# Editing a nanobody against DivK

The target was DivK, a polar-differentiation response regulator from Herbaspirillum, and its sequence here may cover only one domain. The binding site lay mostly on helices, where aspartates and glutamates sat alongside hydrophobic leucine, isoleucine and valine side chains.

Target sequence: MDSLPARSGGAGKEDENVASKGKDKTVLVVEDHEDSRELLCEILEHSGLSVIAAANGIEAIERMQSQVPSVVLTDMSMPRMDGIELARYIKSHDRYGHIPVALISANLPAASAHFPEISAFLLKPCSVDHLLSTVAQLLR

Starting nanobody: QLQLVESGGGLVQAGGSMRLSCAASGTDNRYRVGWHRQAPGKQRELVAKIGISKTKDDDSVKGRFTISRDNTKNTVYLQMNSLKVEDTAVYYCAARDALDPERIYWGQGTQVTVSS

The predicted pose of the binder on its target:
């Protein structure tokens, strides 16, 4: 009579969706190159993350007012407000100061340089796997 | 390094079909790949592009051309249907790194000629 391997009865396993831990998490992508911005969003969405995007630091701040992200992924070099300036704004803000910021750059900072506002550095060119593992780590 | 080799071009009658191939040897399939074309006396224009799976087509080829990707062969295809004389051009494959957008790789091009 107990032939009901019912989803409850037979499911001692956590058949969890791998993306479930990131399902409600939002990444803000800040990148001034439209083609790169679109593909970065596709990469992150394909991994199961929610994504919002901005073309520069000023637009990024505007986006954050509407939807607070869990992680900011920003390019270093952008017009109007660069990635370091954006990170400093975020870190100093009462509402956003807890949000980790990953900086994508063509050059890593010198070993003697310290940017406490930056949670992670990603050197271009960066593999998709390295990008995703960094974001996942920052979301923990 | 990344190398792009186009093939599949040639002569075709108007109304016909042709498939172009872009073999992308070297690295993985994370590149944004696009097909561009340049007709005599015209500027090179984007025809279609593909990211991981999302595609975009230019309005000039709307509904007639389909871009696709086979990751097992590291190859991107352009299926061209209902060809018109106006589609006569040199077709170029181009690849752009998702995380270094200033770096664009171009193939040598393949001639497509559509005769009436």
């Amino acid at each position: 009579m107990d032939s009901l391997p019912a989803r409850s009865g037979g499911a001692g396993k956590e058949d969890e969706n791998v993306a479930s831990k990131g399902k409600d998490k939002t990444v803000l992508v800040v990148e001034d190159h439209e083609d790169s911005r679109e593909l970065l969003c596709e990469i992150l969405e394909h991994s199961g993350l929610s994504v919002i995007a901005a073309a520069n630091g000023i637009e990024a701040i505007e986006r954050m007012q509407s939807q607070v992200p869990s992680v900011v992924l920003t390019d270093m070099s952008m017009p109007r407000m660069d990635g370091i300036e954006l990170a400093r704004y975020i870190k100093s803000h009462d509402r956003y100061g807890h949000i980790p910021v990953a900086l994508i750059s063509a050059n890593l900072p010198a070993a003697s340089a310290h940017f406490p506002e930056i949670s992670a550095f990603l050197l271009k060119p960066c593999s998709v796997d390295h990008l995703l593992s960094t974001v996942a780590q920052l979301l923990r | 390094q990344l190398q792009l080799v186009e093939s599949g071009g040639g002569l075709v009658q108007a109304g016909g079909s042709m498939r172009l191939s872009c073999a992308a040897s070297g690295t993985d399939n994370r590149y944004r790949v696009g097909w561009h074309r340049q007709a005599p006396g015209k500027q090179r224009e984007l025809v279609a592009k593909i990211g991981i799976s999302k595609t975009k087509d230019d309005d000039s080829v709307k509904g007639r051309f389909t871009i696709s990707r086979d990751n097992t062969k590291n190859t991107v295809y352009l299926q061209m249907n209902s060809l018109k004389v106006e589609d006569t051009a040199v077709y170029y494959c181009a690849a752009r790194d998702a995380l270094d957008p200033e770096r664009i790789y171009w193939g040598q091009g393949t001639q497509v000629t559509v005769s009436s």

All structures and changes in binding came from computation, not experiment. Residues are numbered sequentially along each chain, not by an antibody scheme. Each variant was built from and compared with the current lead, the best design up to that point.

## S53E

Ser53, in the binder's CDR2 loop, hydrogen-bonded through its backbone to target Glu42. With glutamate there, predicted affinity was far lower. No reliable pose emerged, though an added negative charge may have been unwelcome near the target's glutamates in this starting design.

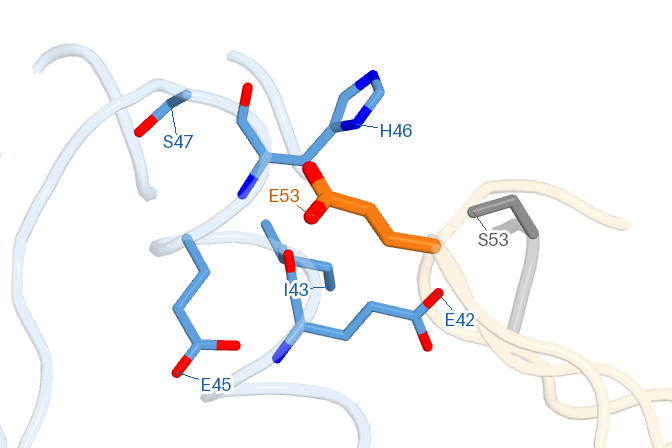
S53E overlaid on the earlier pose near target Glu42, Glu45 and His46, with the old side chain gray, the new one orange and target residues blue. Throughout, dashed lines are the polar contacts of just the one model drawn; the text follows the consensus of the predictions, so the two can differ.

## R30D

This edit put aspartate in place of CDR1's Arg30, which rested against target Val128. The predicted effect was strongly negative. The binder could not be placed with confidence, perhaps because aspartate was too short for that packing and brought negative charge toward an acidic surface.

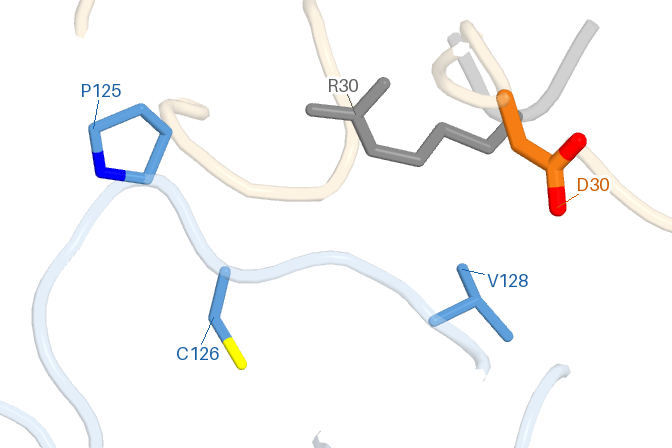
R30D overlaid on the earlier pose near target Pro125, Cys126 and Val128.

## S53K

Binder Ser53, with its backbone bond to target Glu42, next became lysine. This was predicted to diminish binding sharply, and the pose was uncertain. Since both charges fared badly, side-chain size may have mattered more than charge in the starting design.

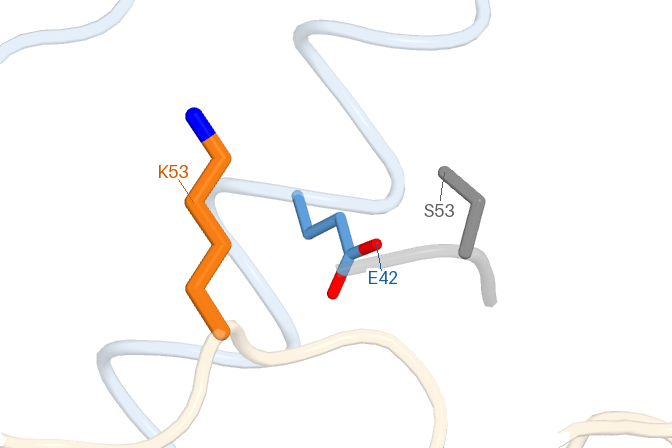
S53K overlaid on the earlier pose beside target Glu42.

## R96M

Methionine replaced CDR3's Arg96, which lay against target Asp35 and formed a salt bridge with it. Predicted affinity was far higher, and this variant became the current lead.

In a shifted pose, Met96 contacted target Asp35 and Ser36, while binder Ala98 and Leu99 reached target Leu40 and Leu131, respectively. The bridge at position 96 disappeared, as did one from binder Arg32 to target Glu38. A flexible, uncharged side chain probably let CDR3 settle into hydrophobic contacts worth more than those charge pairs.

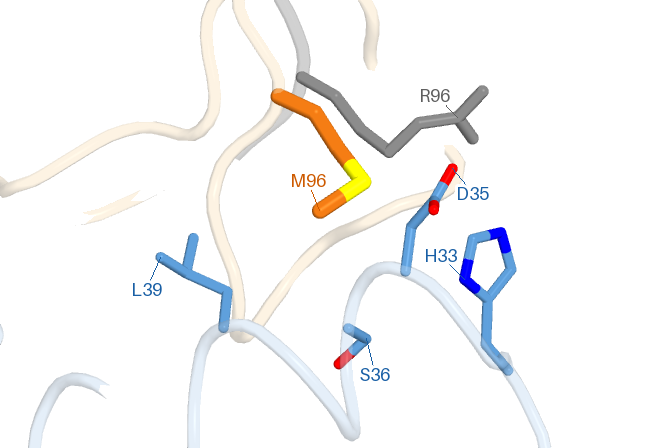
R96M among target His33, Asp35, Ser36 and Leu39.

## R32L/S53E

CDR1's Arg32, packed and salt-bridged against target Asp35, became leucine, while binder Ser53, backbone-bonded to target Glu42, became glutamate. Together they were predicted to boost binding, and both joined R96M in the current lead.

The pose moved again, with Leu32 against Asp35 and Glu53 keeping the backbone bond. Neither edit can be credited alone. S53E had fared badly in the starting design, so its effect apparently depended on the surrounding residues and pose.

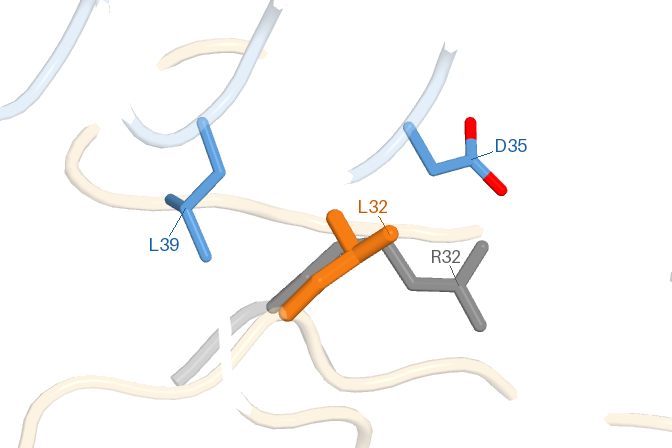
R32L beside target Asp35 and Leu39.

## R30F/I52K

Phenylalanine replaced binder Arg30, the neighbor of target Val128. Lysine replaced CDR2's Ile52, which nestled against target Leu39, Glu42, Ile43 and His46 and bonded to Glu42 through its backbone. The pair gave much lower predicted affinity.

Phe30 found no lasting partner, and Lys52 kept only the backbone bond and the His46 contact. As the binder shifted, its Tyr31 and Lys49 gained contacts, but Met96 and Ala98 lost some. Placing a charge on a largely hydrophobic patch was a plausible cost, although either edit could have been responsible.

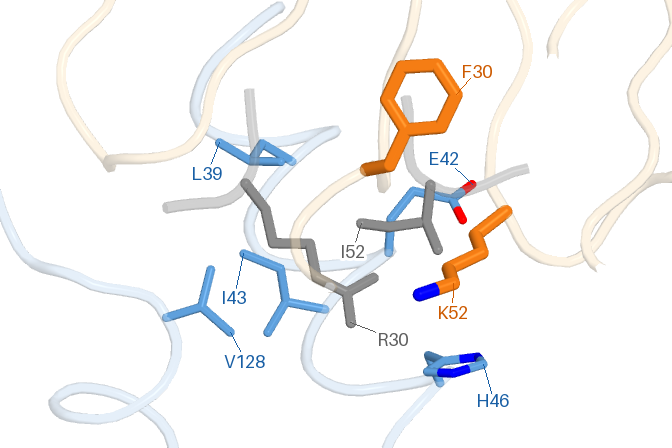
R30F/I52K with target Leu39, Glu42, Ile43, His46 and Val128.

## N29D

CDR1's Asn29, changed here to aspartate, touched target Ser127 and hydrogen-bonded to the backbone of Cys126 and Val128. Predicted affinity was essentially unchanged, and the edit was not kept. Asp29 only grazed the target, and binder Ile52 lost contact with target Leu39. The asparagine's bonds may have added little, as often happens when water can supply similar ones.

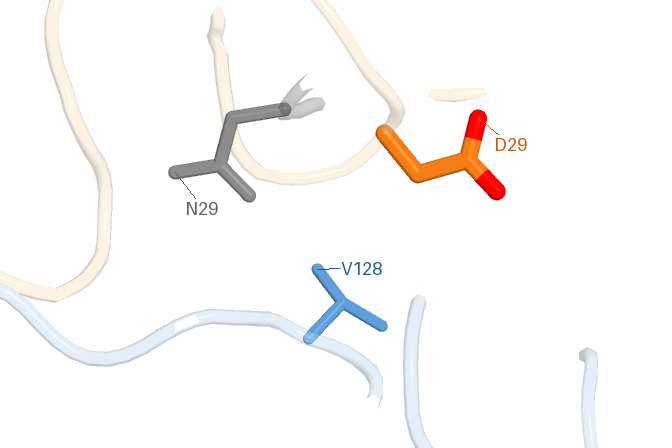
N29D near target Val128, with the old binder overlaid on the new pose.

## D28I

Asp28 in CDR1 had no stable contact with the target and was exchanged for isoleucine. The predicted effect was positive, making this variant the current lead.

Ile28 also lacked a stable partner. However, binder Arg30 gained a salt bridge to target Asp129, while binder Leu99 lost touch with target Ile104. The benefit was probably indirect: removing a nearby negative charge may have freed Arg30 to pair with the target.

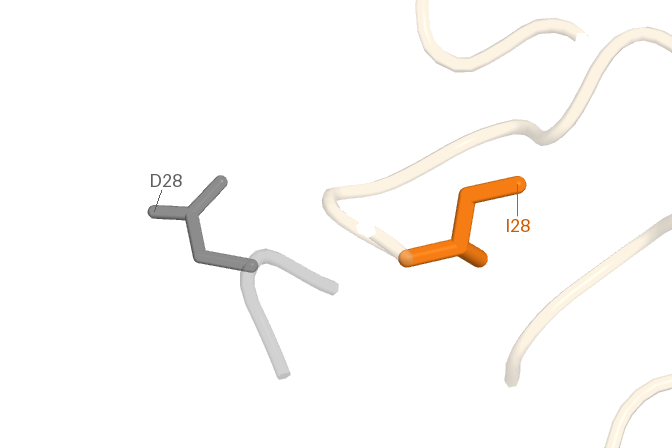
D28I, with the old binder overlaid on the new pose and no target residue close enough to draw.

## K49I

Isoleucine took the place of CDR2's Lys49, a salt-bridge partner of target Asp35. Predicted affinity fell far below that of the current lead, and no dependable pose remained. With binder Arg32 and Arg96 already gone, this edit removed the last bridge to Asp35, which may have left that carboxylate uncompensated.

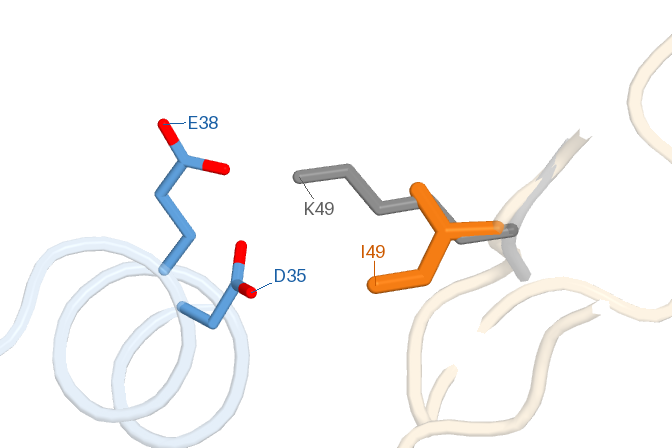
K49I overlaid on the earlier pose near target Asp35 and Glu38.

## I52L

Binder Ile52, seated on target Leu39, Glu42, Ile43 and His46, became its isomer leucine. The swap was predicted to diminish binding.

Leu52 kept the same partners, so local contacts did not explain the result. Elsewhere, CDR3 traded some contacts and binder Arg30 lost its bridge to target Asp129, suggesting that different branching could disturb the fit at a distance.

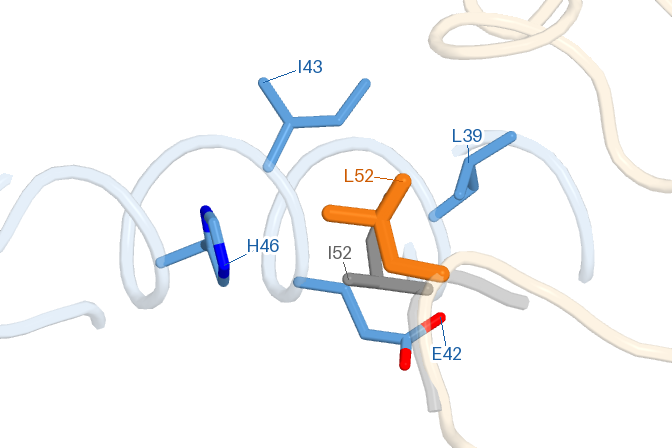
I52L against target Leu39, Glu42, Ile43 and His46.

## I52F

The larger phenylalanine then replaced binder Ile52 on the same helical patch. Predicted affinity was lower.

Phe52 held target Glu42 and His46 but lost Leu39 and Ile43. Despite some gains elsewhere, binder Arg30 also parted from target Val128 and Asp129. A flat ring apparently matched this surface less well than isoleucine did.

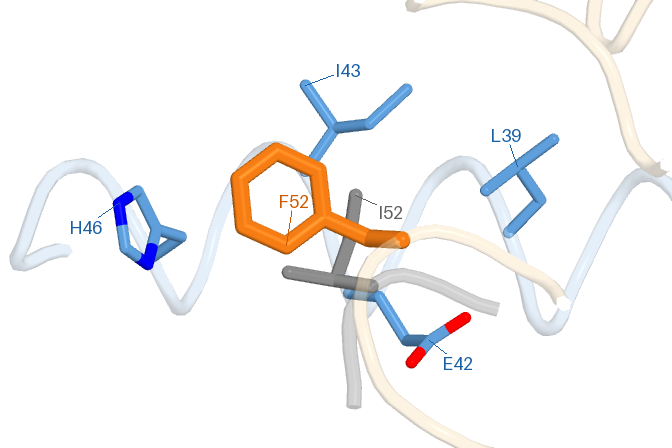
I52F with target Leu39, Glu42, Ile43 and His46.

## L99V

CDR3's Leu99, which lay against target Leu40, Cys126, Val128 and Leu131, was shortened to valine. The predicted effect was about neutral, and the current lead kept leucine. Val99 only brushed the patch, but the pose shifted and binder Asp100 met target Lys124, possibly offsetting the looser packing.

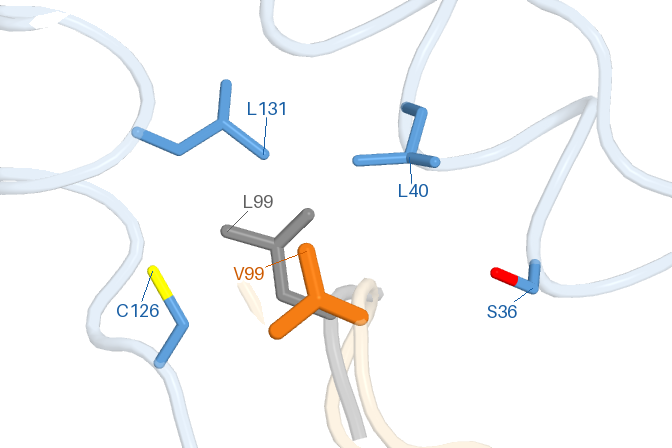
L99V near target Ser36, Leu40, Cys126 and Leu131, with the old binder overlaid on the new pose.

## M96S

Serine replaced binder Met96, which covered target Asp35 and Ser36. This was predicted to diminish binding greatly. Ser96 made no persistent contact, suggesting that methionine had contributed packing of its own beyond removing arginine's charge.

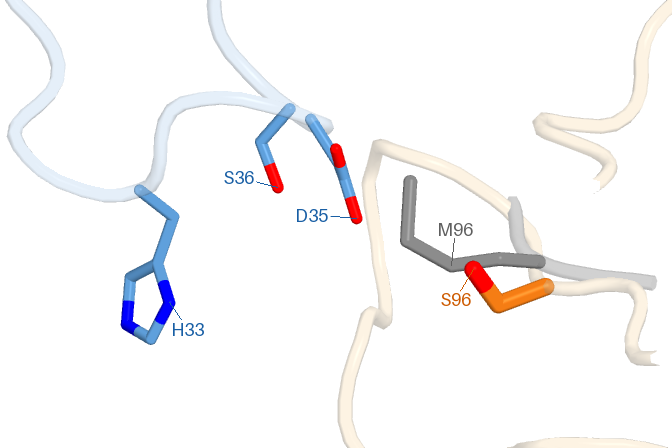
M96S near target His33, Asp35 and Ser36.

## M96K

Binder Met96, still against target Asp35 and Ser36, was next changed to the similarly long lysine. Predicted affinity was far lower, with no trustworthy pose. Taken with arginine and serine, this suggested that the position needed both length and a nonpolar character, even beside an aspartate.

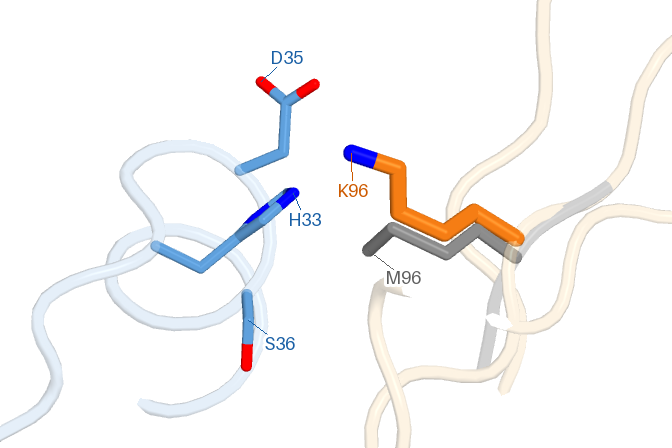
M96K overlaid on the earlier pose near target His33, Asp35 and Ser36.

## G51L

Gly51 in CDR2 only skimmed target Leu39 and Glu42. Changing it to leucine had a large negative predicted effect.

Leu51 pressed against target Glu38 and Leu39, and binder Lys49 gained a bridge to Glu38, so the contacts alone did not explain the loss. The loop may have needed glycine's small size or backbone freedom.

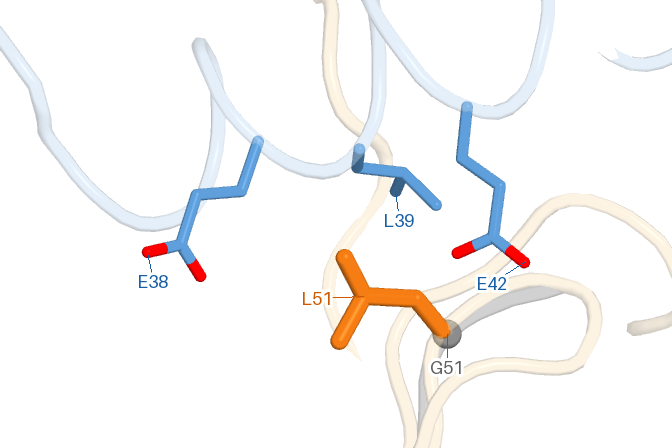
G51L beside target Glu38, Leu39 and Glu42.

## G51R

Arginine was also tried in place of binder Gly51, at the edge of target Leu39 and Glu42. Predicted affinity was much lower.

Arg51 nevertheless lay against target Glu38 and Leu39 and formed salt bridges with Glu38 and Glu42. Two chemically different side chains had now added contacts and fared badly, pointing to crowding or backbone strain as the likely cause.

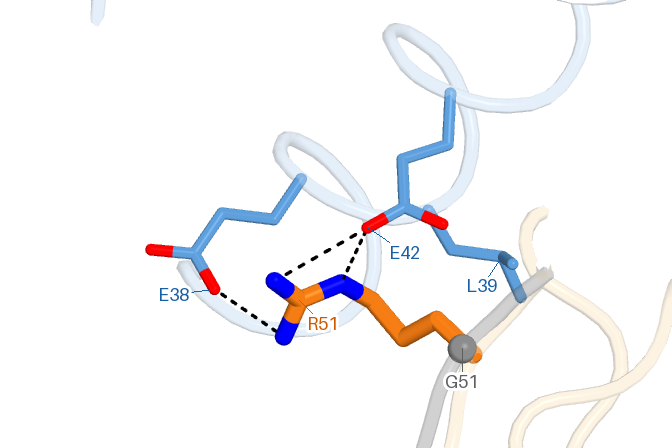
G51R beside target Glu38, Leu39 and Glu42.

## K49N/I52Y

Binder Lys49, bridged to target Asp35, became asparagine, and binder Ile52, on target Leu39, Glu42, Ile43 and His46, became tyrosine. The combination was predicted to diminish binding and was not kept.

Asn49 had no consistent partner. Tyr52 gained a hydrogen bond to His46 but lost Leu39 and Ile43, while binder Arg30 moved from target Val128 and Asp129 to Cys126. These losses echoed earlier variants at both positions, but the two edits' effects could not be separated.

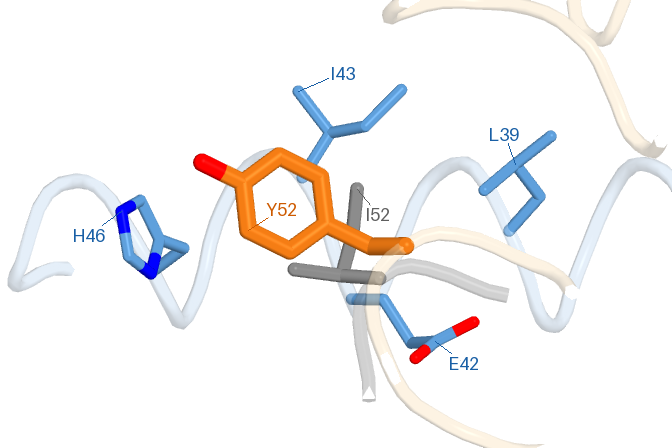
I52Y with target Leu39, Glu42, Ile43 and His46.

## The final design: D28I/R32L/S53E/R96M

The best design overall combined D28I/R32L/S53E/R96M. Its predicted affinity was far higher than that of the start, and its interface was modelled with confidence.

Final sequence: QLQLVESGGGLVQAGGSMRLSCAASGTINRYLVGWHRQAPGKQRELVAKIGIEKTKDDDSVKGRFTISRDNTKNTVYLQMNSLKVEDTAVYYCAAMDALDPERIYWGQGTQVTVSS

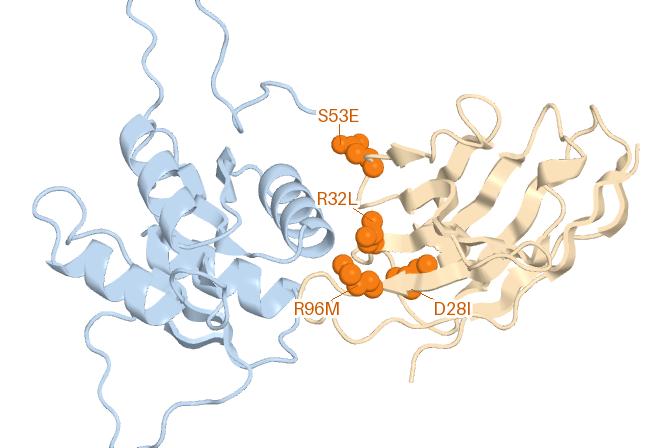
The whole final complex, with the target pale blue, the binder pale orange and side chains that differ from the start as orange spheres.

## What DivK wanted from a binder

In CDR3, the predictions favored a long, uncharged side chain at position 96, with methionine covering target Asp35 and Ser36. Binder Ala98 and Leu99 met the hydrophobic surface around target Leu40, although valine was tolerated at 99, and binder Pro101 rested on target His33 and Ser36.

In CDR2, they favored glycine at 51 and isoleucine at 52, the latter reaching target Leu39 and Ile43. The backbone of binder residues 52 to 54 held target Glu42. Positive charge was favored at particular spots: binder Lys49 opposite target Asp35, and CDR1's Arg30 beside target Val128 and Asp129. Nearby in CDR1, isoleucine was preferred to aspartate at 28, while binder Leu32 and Glu53 were supported only as a pair, after R96M.

The predictions argued against charged or very short side chains at binder position 96, bulk at 51, other shapes at 52, and replacing Arg30 or Lys49. Although the site was acidic, they generally favored a close fit with well-placed salt bridges over simply adding positive charge.